Biochemist: A tyrosine sits in the site on this target, a short chain dehydrogenase from leotiomyceta, and the tail of a helical minibinder reaches in beside it.

The target sequence is: MSVSIETTKVPTAPNTSQPVLMGQKARMPEFSLAGKVVLVSGAARGLGLTQAEALLEAGAKVYALDRLEEPAAEFAEIQQRAKELGTELHYRRIDVRDTELLNSVIEDIANTEGRMDGLVAAAGIQQETTALEYSAKDANTMFEVNVTGVFMTAQAVAKQMIRFGNGGSIALIASMSGTIANKGLICPAYNASKAAVIQLGRNLAMEWGQYNIRVNTISPGYIVTAMVEKLFVDFPERRDQWPKENMLGRLSRPEEYRGAAVFLLSDASSFMTGSDLRMDGGHAAW

The starting binder is: SDEEDARELLRALGFDADEVTEEEVREFMEELIDNLASEEDKERAREIQEDLEEQLADRRENGSSTFRLRSGSVEEHRAFLERIIKALINI

Co-folded model of the target and the binder:
């Protein structure tokens, strides 16, 4: 850690207040999101909500966007905890495919807050279907949500960052599946969509650097959400097979991606843009 | 039996088939459906959801249920649920 220490003085008076303790003074200020307004799409539950919670804990005010009419039951608990932390969690129902409403909702947020600082674009859908049986309609739905919806959300947020002149940071949730084909999971349109998101991130980073807007992707590996964990109750052999595909010999949990969200949206990553942060337990590297 | 078929599907969803409520099934299935791209898969999942909710409501009100699953065998429904939930490890 590089902390600027401007003083050469050893404390000369016994300081009954606070000794300077190496490491204990290190709330790393570059990781703070205090005073920042950030949005998380796909945040009614699951990975998006987990990332929203981390951003709240880093001090951000968070707007969770999702197409669900009601967020998960745990959302209200996180909302109450946000108040205890001195910030707020808000919910806005929006389908990322509705570009006109998406722009107006995000503009209203920026008008209310007087700023726009960050986005985690975590909205997405999935389908397992063989390439030979895949319909064009289903493939286009996949691209409409996972690519166009992500792009339009990032666009709407960037417009407000530029309008208020504060710059910011955008993290797009891609996948290791944007880089590799998955052995045993047959998701051709999903994989193509996540490759598109990785490349989209590079292009947006190139165009928006002039506005002090950074754009990066997070590429998770396999994640055991509560929903997927229920699958293992009845099918324990998958519990044994899937971990072996990762160098770490295990699967991930949603909370393991919390730090990446904070890192990418904060000043801790101030020189990082156009990059893909792959967090896949080594899956794609061997 | 029809009731045992429904219990098997509830267990495949990871529930305690004797304790689960229709509200818990609804919440789980709505989240599952929200992650799906295919309209055909969404409609099939909604049908299973409705059937399971009706079966559970019957059991709560009457102590048992004779409700039948709308289409397909329990094995086909189980394989379907496995496929759509399995894919969600890769999000």
């Amino acid at each position: 850690m590089s902390v600027s220490i401007e003083t050469t003085k050893v404390p000369t008076a016994p300081n009954t207040s606070q000794p300077v303790l190496m490491g204990q003074k290190a709330r790393m200020p570059e990781f703070s999101l205090a005073g920042k307004v950030v949005l998380v799409s796909g945040a009614a539950r699951g990975l998006g909500l987990t990332q929203a919670e981390a951003l709240l804990e880093a001090g951000a005010k968070v707007y969770a966007l999702d197409r669900l009419e009601e967020p998960a039951a745990e959302f209200a608990e996180i909302q109450q905890r946000a108040k205890e932390l001195g910030t707020e969690l808000h919910y806005r129902r929006i389908d990322v495919r509705d570009t006109e409403l998406l722009n107006s909702v995000i503009e209203d947020i920026a008008n209310t807050e007087g700023r726009m600082d960050g986005l985690v674009a975590a909205a997405g859908i999935q389908q397992e279907t063989t390439a030979l049986e895949y319909s064009a309609k289903d493939a286009n739905t996949m691209f409409e949500v996972n690519v166009t919806g992500v792009f339009m959300t990032a666009q709407a947020v960037a417009k407000q960052m530029i309008r208020f002149g504060n710059g910011g940071s955008i993290a797009l949730i891609a996948s290791m599946s944007g880089t590799i084909a998955n052995k045993g999971l047959i998701c051709p349109a999903y994989n193509a969509s996540k490759a598109a998101v990785i490349q989209l991130g590079r292009n947006l980073a190139m165009e928006w650097g002039q506005y002090n807007i950074r754009v990066n992707t997070i590429s998770p590996g396999y994640i055991v959400t509560a929903m997927v964990e229920k699958l293992f109750v009845d099918f324990p052999e998958r519990r044994d097979q899937w971990p072996k595909e990762n160098m770490l010999g295990r699967l991930s949990r949603p909370e393991e991606y919390r730090g990446a969200a904070v890192f990418l949206l904060s000043d801790a990553s101030s020189f990082m843009t156009g990059s893909d942060l792959r967090m896949d337990g080594g899956h794609a590297a061997w | 039996s029809d009731e045992e078929d429904a219990r098997e599907l509830l267990r495949a969803l990871g529930f305690d088939a004797d304790e689960v409520t229709e509200e818990e099934v609804r919440e789980f299935m709505e989240e599952l459906i929200d992650n799906l791209a295919s309209e055909e898969d969404k409609e099939r999942a909604r049908e299973i959801q409705e059937d399971l909710e009706e079966q559970l409501a019957d059991r709560r009100e009457n102590g048992s249920s004779t409700f039948r699953l709308r289409s397909g065998s329990v094995e086909e429904h189980r394989a379907f649920l496995e496929r759509i939930i399995k894919a969600l490890i890769n999000i």

What kind of evidence do we have?

Structural biologist: Every structure and outcome here is computed, with no measured affinity behind it. Each mutant is compared with the parent sequence, meaning the best binder design up to that point.

Biochemist: Is L88V worth synthesizing if I want tighter binding?

Structural biologist: No, it is predicted to bind far worse. L88, in the binder's fourth helix, rests against target Q126 and M227, and with valine no reliable bound arrangement emerges. Valine is shorter and less comfortable in a helix, and either could matter.

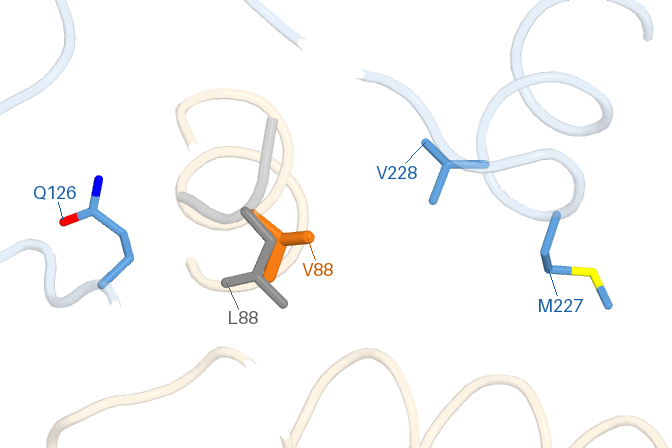
L88V near target Q126, M227 and V228, with the old side chain in gray, the new one in orange and target residues in blue. Each close-up shows one of several predicted models, with close polar atoms joined by dashes; the description keeps to bonds found in a majority of the models.

Biochemist: Is A37R a neutral change?

Structural biologist: No, it's predicted to be very detrimental. Binder A37, in a loop, lies against target I125 and makes a backbone-to-backbone hydrogen bond with Q126. The mutant cannot be placed with confidence, perhaps because such a close approach leaves no room for arginine.

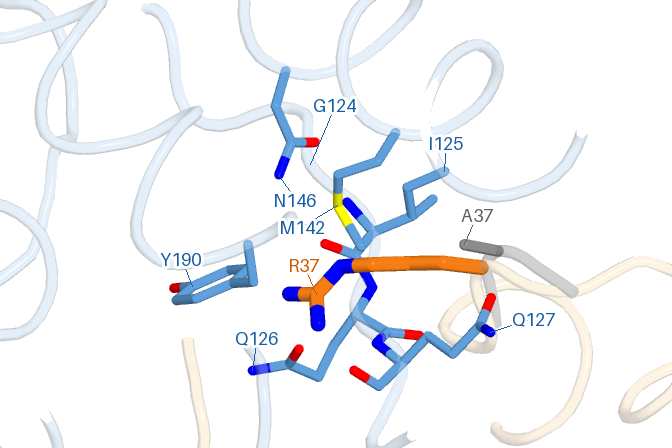
A37R laid onto the earlier design's pose, near target I125, Q126, Q127 and M142.

Biochemist: Does G14L enhance binding?

Structural biologist: No, predicted binding is greatly diminished. Binder G14 only grazes target K230 and V233, yet leucine leaves the docking uncertain. Glycine allows backbone angles that other residues resist, and this loop may need them.

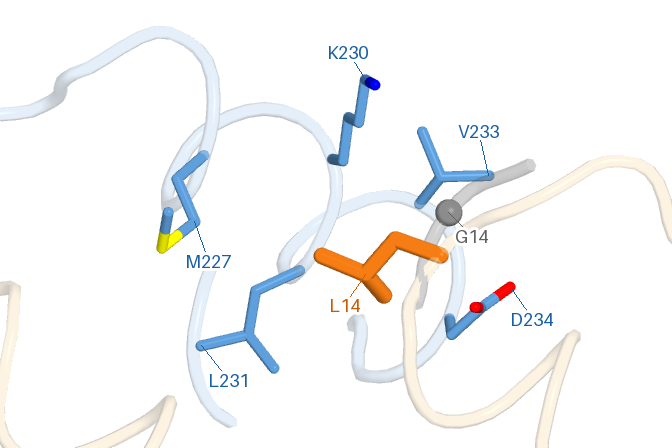
G14L near target K230, V233 and D234.

Biochemist: What's the verdict on L32A?

Structural biologist: Unfavorable, with much weaker binding predicted. L32, in the binder's second helix, presses on target M227, whereas alanine keeps no lasting contact. Binder F28 picks up target L231, but I85 slips off M227, and both A87 and L88 lose interactions with target Q126. The leucine seems to brace a wider patch.

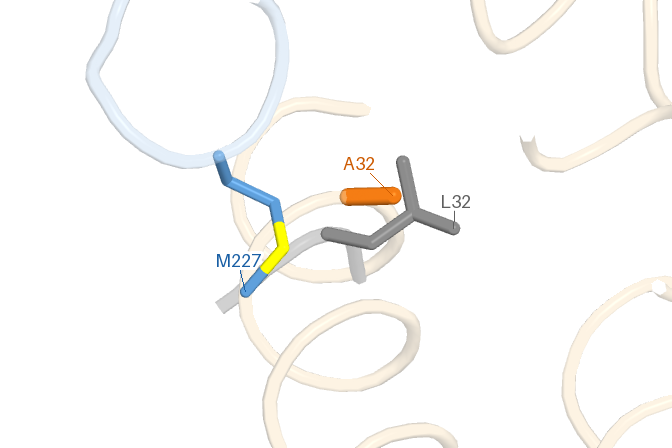
L32A beside target M227.

Biochemist: Should I expect A12K/E31I/R83T to boost binding?

Structural biologist: No, expect a decline. Binder K12 sits more closely against target D234 than alanine does, and I31 keeps the glutamate's contacts with target R45 and M227. T83, however, gives up the arginine's hydrogen bond to the backbone of target E128, and binder R78 loses its salt bridge to D234. Those losses may contribute, but no single substitution can be blamed.

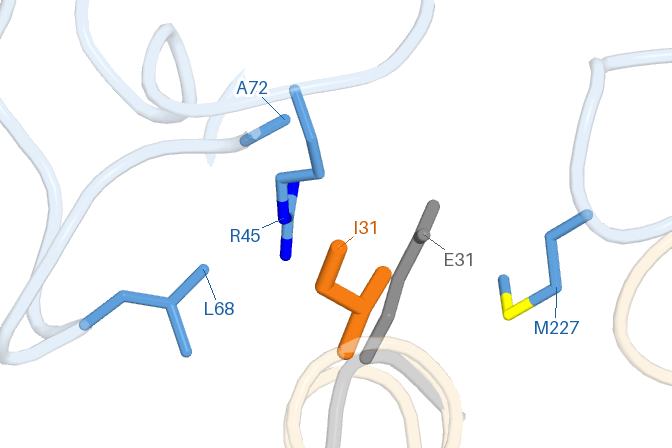
E31I near target R45, L68 and M227.

Biochemist: In what direction, if any, would I85L move binding?

Structural biologist: Upward, in the prediction. From the binder's fourth helix, isoleucine touches target M227 and L231, while leucine reaches V228, L231, F232, F235, R238 and W242. Branching farther from the backbone apparently suits this largely hydrophobic hollow. Binder G14 also gains a backbone hydrogen bond to target K230, and A12 and F28 settle against D234 and L231, although some contacts with Q126 go. I85L enters the parent sequence.

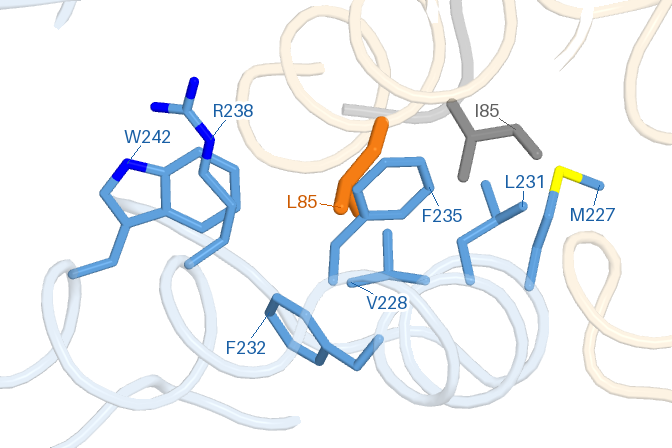
I85L among target V228, L231, F232, F235 and W242.

Biochemist: Would A12Y be worth making?

Structural biologist: No, it is predicted to bind less well. A12, in the binder's first helix, now lies against target D234, while tyrosine leans on F235 instead. The hydrogen bonds from binder G14 to target K230 and from binder R78 to the D234 backbone disappear, suggesting that the ring nudges this edge out of position.

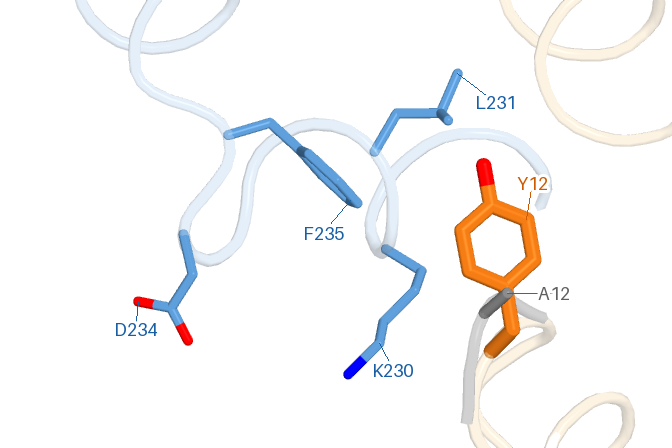
A12Y near target K230, D234 and F235.

Biochemist: Is I89F neutral as far as binding goes?

Structural biologist: No, the predicted harm is large. I89, at the end of the binder's fourth helix, nestles against target Y222 and W242. Phenylalanine keeps the backbone hydrogen bond with target I223 and the W242 contact, but trades Y222 for V228, L231 and F232. Binder A12, G14 and F28 all lose contacts, so the larger side chain may be shifting the binder.

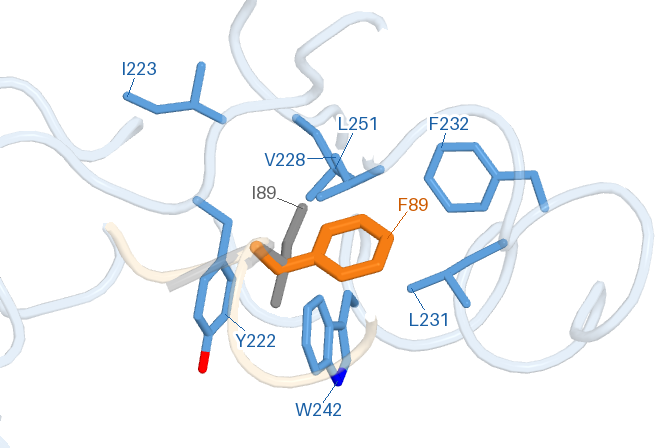
I89F near target Y222, I223, F232 and W242.

Biochemist: Is binding enhanced by R11H/L36F/I84N?

Structural biologist: No, it's predicted to fall sharply. Binder positions 11 and 36 only brush the target before and after, at V233/D234 and I125/Q126 respectively, and N84 loses the isoleucine's faint contact with target L231. Hydrogen bonds from binder G14 and R83 vanish while others' contacts grow. These changes don't clearly explain so large a drop or single out a substitution.

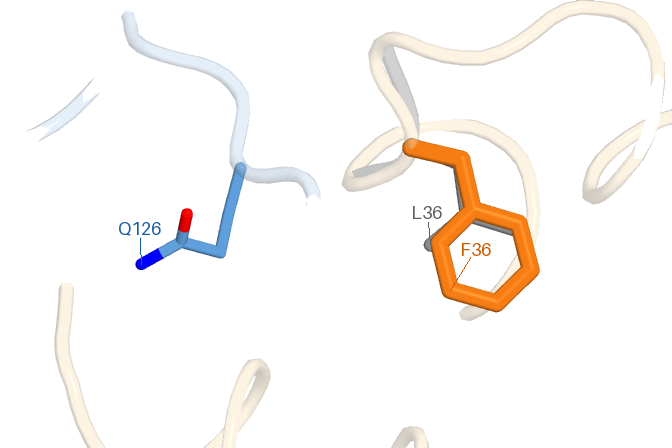
L36F beside target Q126.

Biochemist: How does L13K/R78H/N90T fare?

Structural biologist: Unfavorably, with far weaker binding expected. N90, in the binder's tail, hydrogen-bonds through its side chain to target S177 and N182. Threonine loses those links, though it still bonds to Q126 and Y190. Binder H78 touches target F235 in place of the arginine's salt bridge with D234, and position 13 stays marginal. The lost polar pairings are plausible causes, but their shares can't be separated.

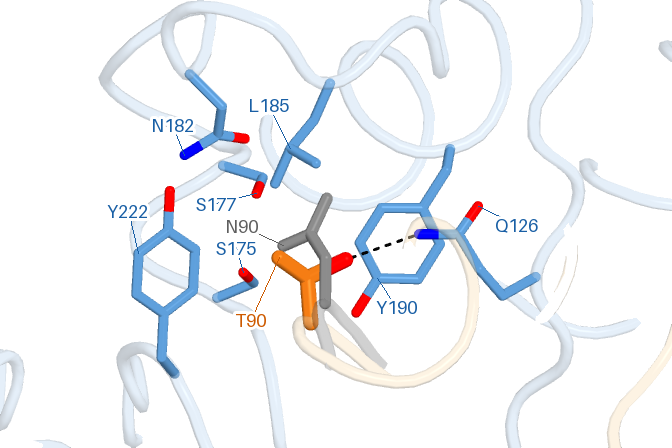
N90T near target Q126, S177, N182 and Y190.

Biochemist: Is a boost likely from I89W?

Structural biologist: No, expect a steep decline. Tryptophan spreads across target V228, L231, F232, R238 and W242, but abandons Y222 and the backbone bond with I223. Binder A12, G14 and F28 lose contacts just as with phenylalanine. Both results suggest that an aromatic ring is too bulky here, however much surface it touches.

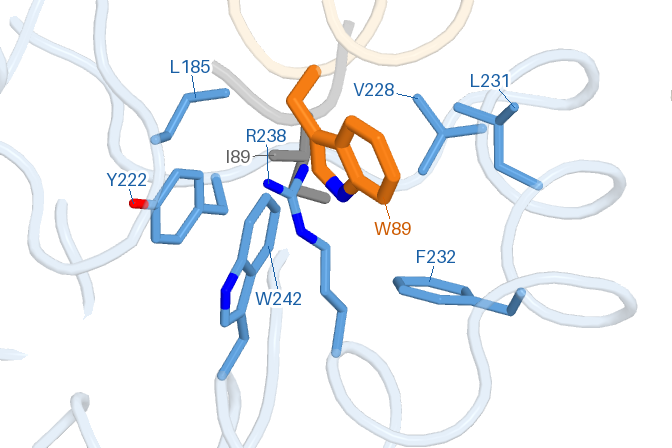
I89W near target Y222, F232, R238 and W242.

Biochemist: Which way would N90I move binding?

Structural biologist: Far downward, by prediction. Isoleucine lies against target Q126, L185, Y190 and Y222 but makes none of the asparagine's hydrogen bonds. Binder N35 and S38 also lose their backbone bonds to target Q126 and Q127. With this substitution made alone, I infer that the pocket needs a polar partner such as asparagine's amide, which threonine also lacks.

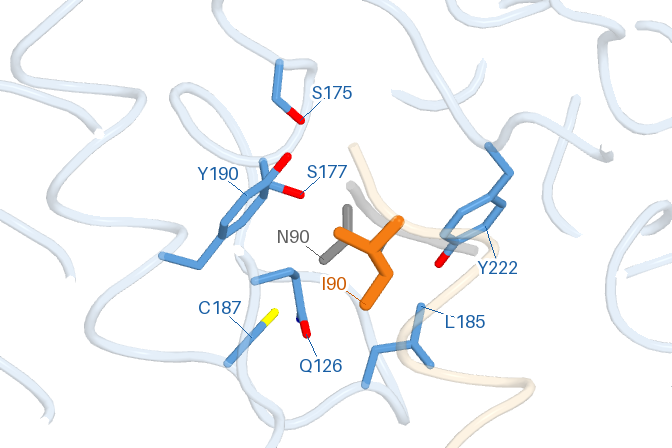
N90I near target Q126, S177, Y190 and Y222.

Biochemist: Is E31M/A37Q/D41L worth synthesizing?

Structural biologist: No, its predicted binding is much weaker. In the parent sequence, E31 meets target R45 and M227, A37 hugs I125 and Q126, and D41 skims Q127. The mutant yields no trustworthy complex to compare. Crowding at position 37 would agree with A37R, but the other substitutions could contribute too.

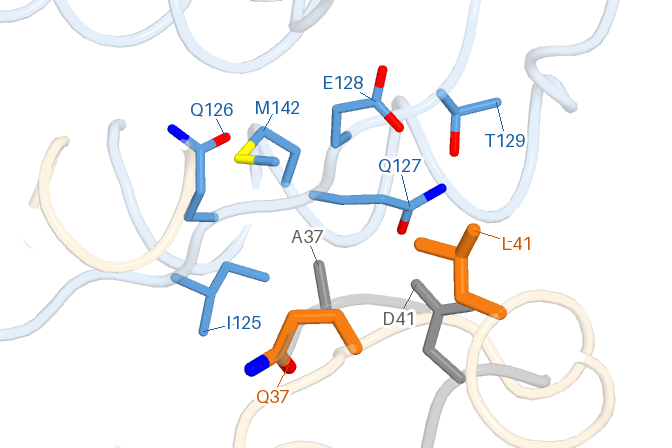
A37Q and D41L near target I125, Q126, Q127 and E128.

Biochemist: Is E39D/V74L/L81F a neutral change?

Structural biologist: No, it's predicted to be beneficial. D39, in the binder's third helix, forms a salt bridge with target K137, where glutamate has no stable contact. In the fourth helix, F81 rests on target L231, whereas leucine rests on F235. Position 74 stays clear of the target, and binder L85 loses V228 and R238. The charge pair or the ring's packing could explain the gain, but neither is tested alone. All three join the parent sequence.

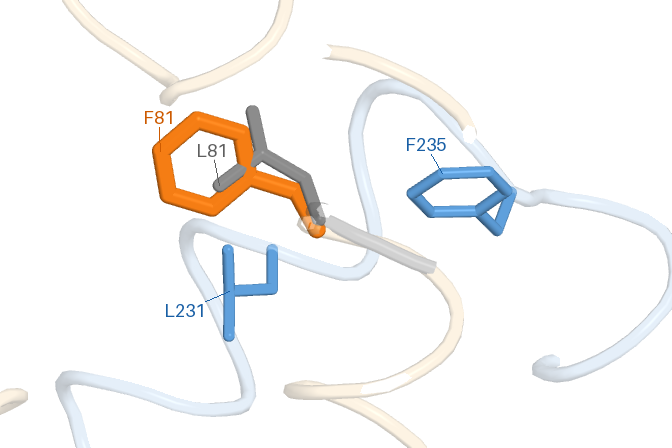
L81F near target L231 and F235.

Biochemist: Does Q55G enhance binding?

Structural biologist: Yes, the prediction shows an enhancement. Position 55, in the binder's third helix, has no persistent target contact as either residue. Binder F15 newly touches target K230, but the contacts don't really explain the gain, and glycine usually destabilizes helices. Q55G is carried into the parent sequence.

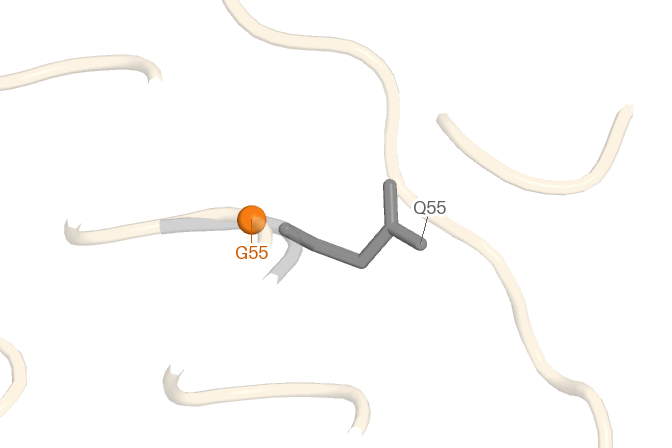
Q55G, with no target residue close enough to be drawn.

Biochemist: What's the verdict on N35I/R60E/I84L?

Structural biologist: Unfavorable, with far weaker predicted binding and no dependable placement on the target. Binder N35 hydrogen-bonds to target R45 and, through its backbone, to Q126. R60 is away from the interface, and I84 only grazes target L231. Isoleucine cannot supply asparagine's side-chain hydrogen bond, which makes N35I a suspect, though an unproven one.

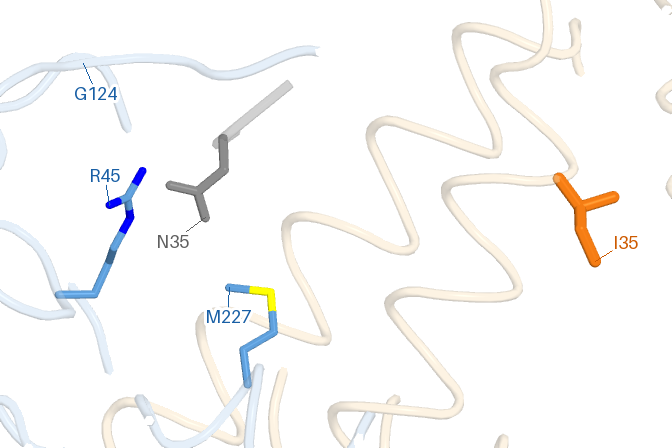
N35I laid onto the earlier design's pose, near target R45, G124 and M227.

Biochemist: Should I expect a boost from L88E?

Structural biologist: No, expect a large decline. Glutamate still touches target M227, as leucine does, but brings a charge to a hydrophobic surface. Binder G14 and F15 lose their hold on target K230, and F28 leaves L231, despite new contacts elsewhere. Taken with L88V, this suggests the position needs both leucine's shape and its nonpolar character.

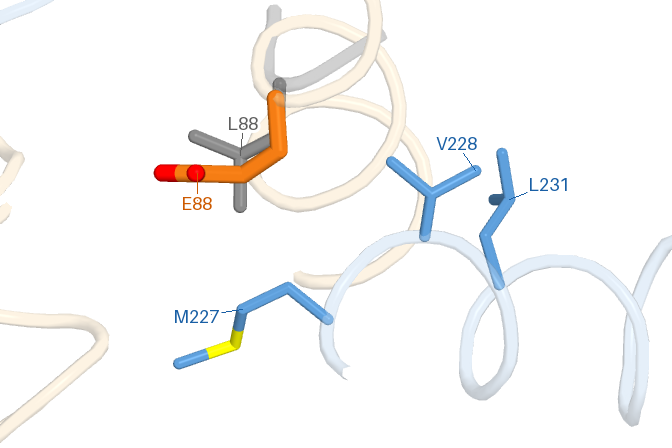
L88E near target M227, V228 and L231.

Biochemist: Which design comes out best overall?

Structural biologist: The one carrying E39D/Q55G/V74L/L81F/I85L. It is predicted to bind far better than the starting design, with a confidently modelled interface.

Its sequence is: SDEEDARELLRALGFDADEVTEEEVREFMEELIDNLASDEDKERAREIQEDLEEGLADRRENGSSTFRLRSGSLEEHRAFFERILKALINI

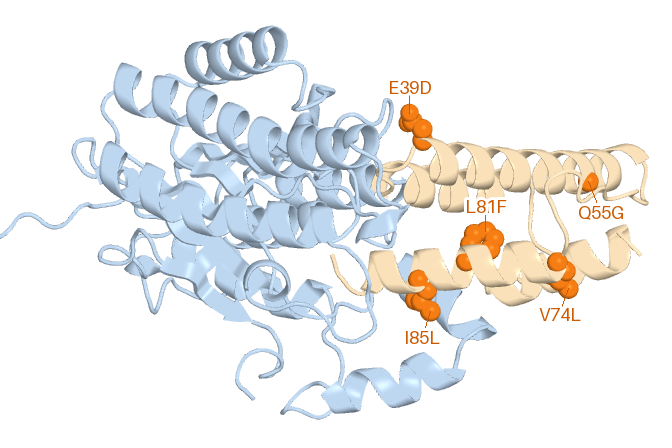
The whole final complex, with the target in pale blue, the binder in pale orange and side chains that differ from the start as orange spheres.

Biochemist: So what does this target want from a binder?

Structural biologist: The predictions favor well-fitted hydrophobic side chains on the target's helical surface. Binder F28, L32 and L88 cover target M227, F81 meets L231, and leucine at 85 fits among L231, F232, F235 and W242. Beside them, position 89 does best as isoleucine, against target Y222 and W242.

They also favor asparagine at binder position 90, bonding to target S177 and N182, and a small residue at 37, where the binder's backbone pairs with target Q126. Alanine at 12 and glycine at 14 suit the edge by target K230 and D234. Salt bridges ring the site, from binder D34 to target R45 and R67, D39 to K137, R78 to D234, E82 to R238 and K86 to E128, though none is tested in isolation.

The predictions argue against aromatic rings at 89, bulk at 12, 14 or 37, trimming the leucines at 32 or 88, a negative charge at 88, and trading the hydrogen bonds at 90 for hydrophobic contact.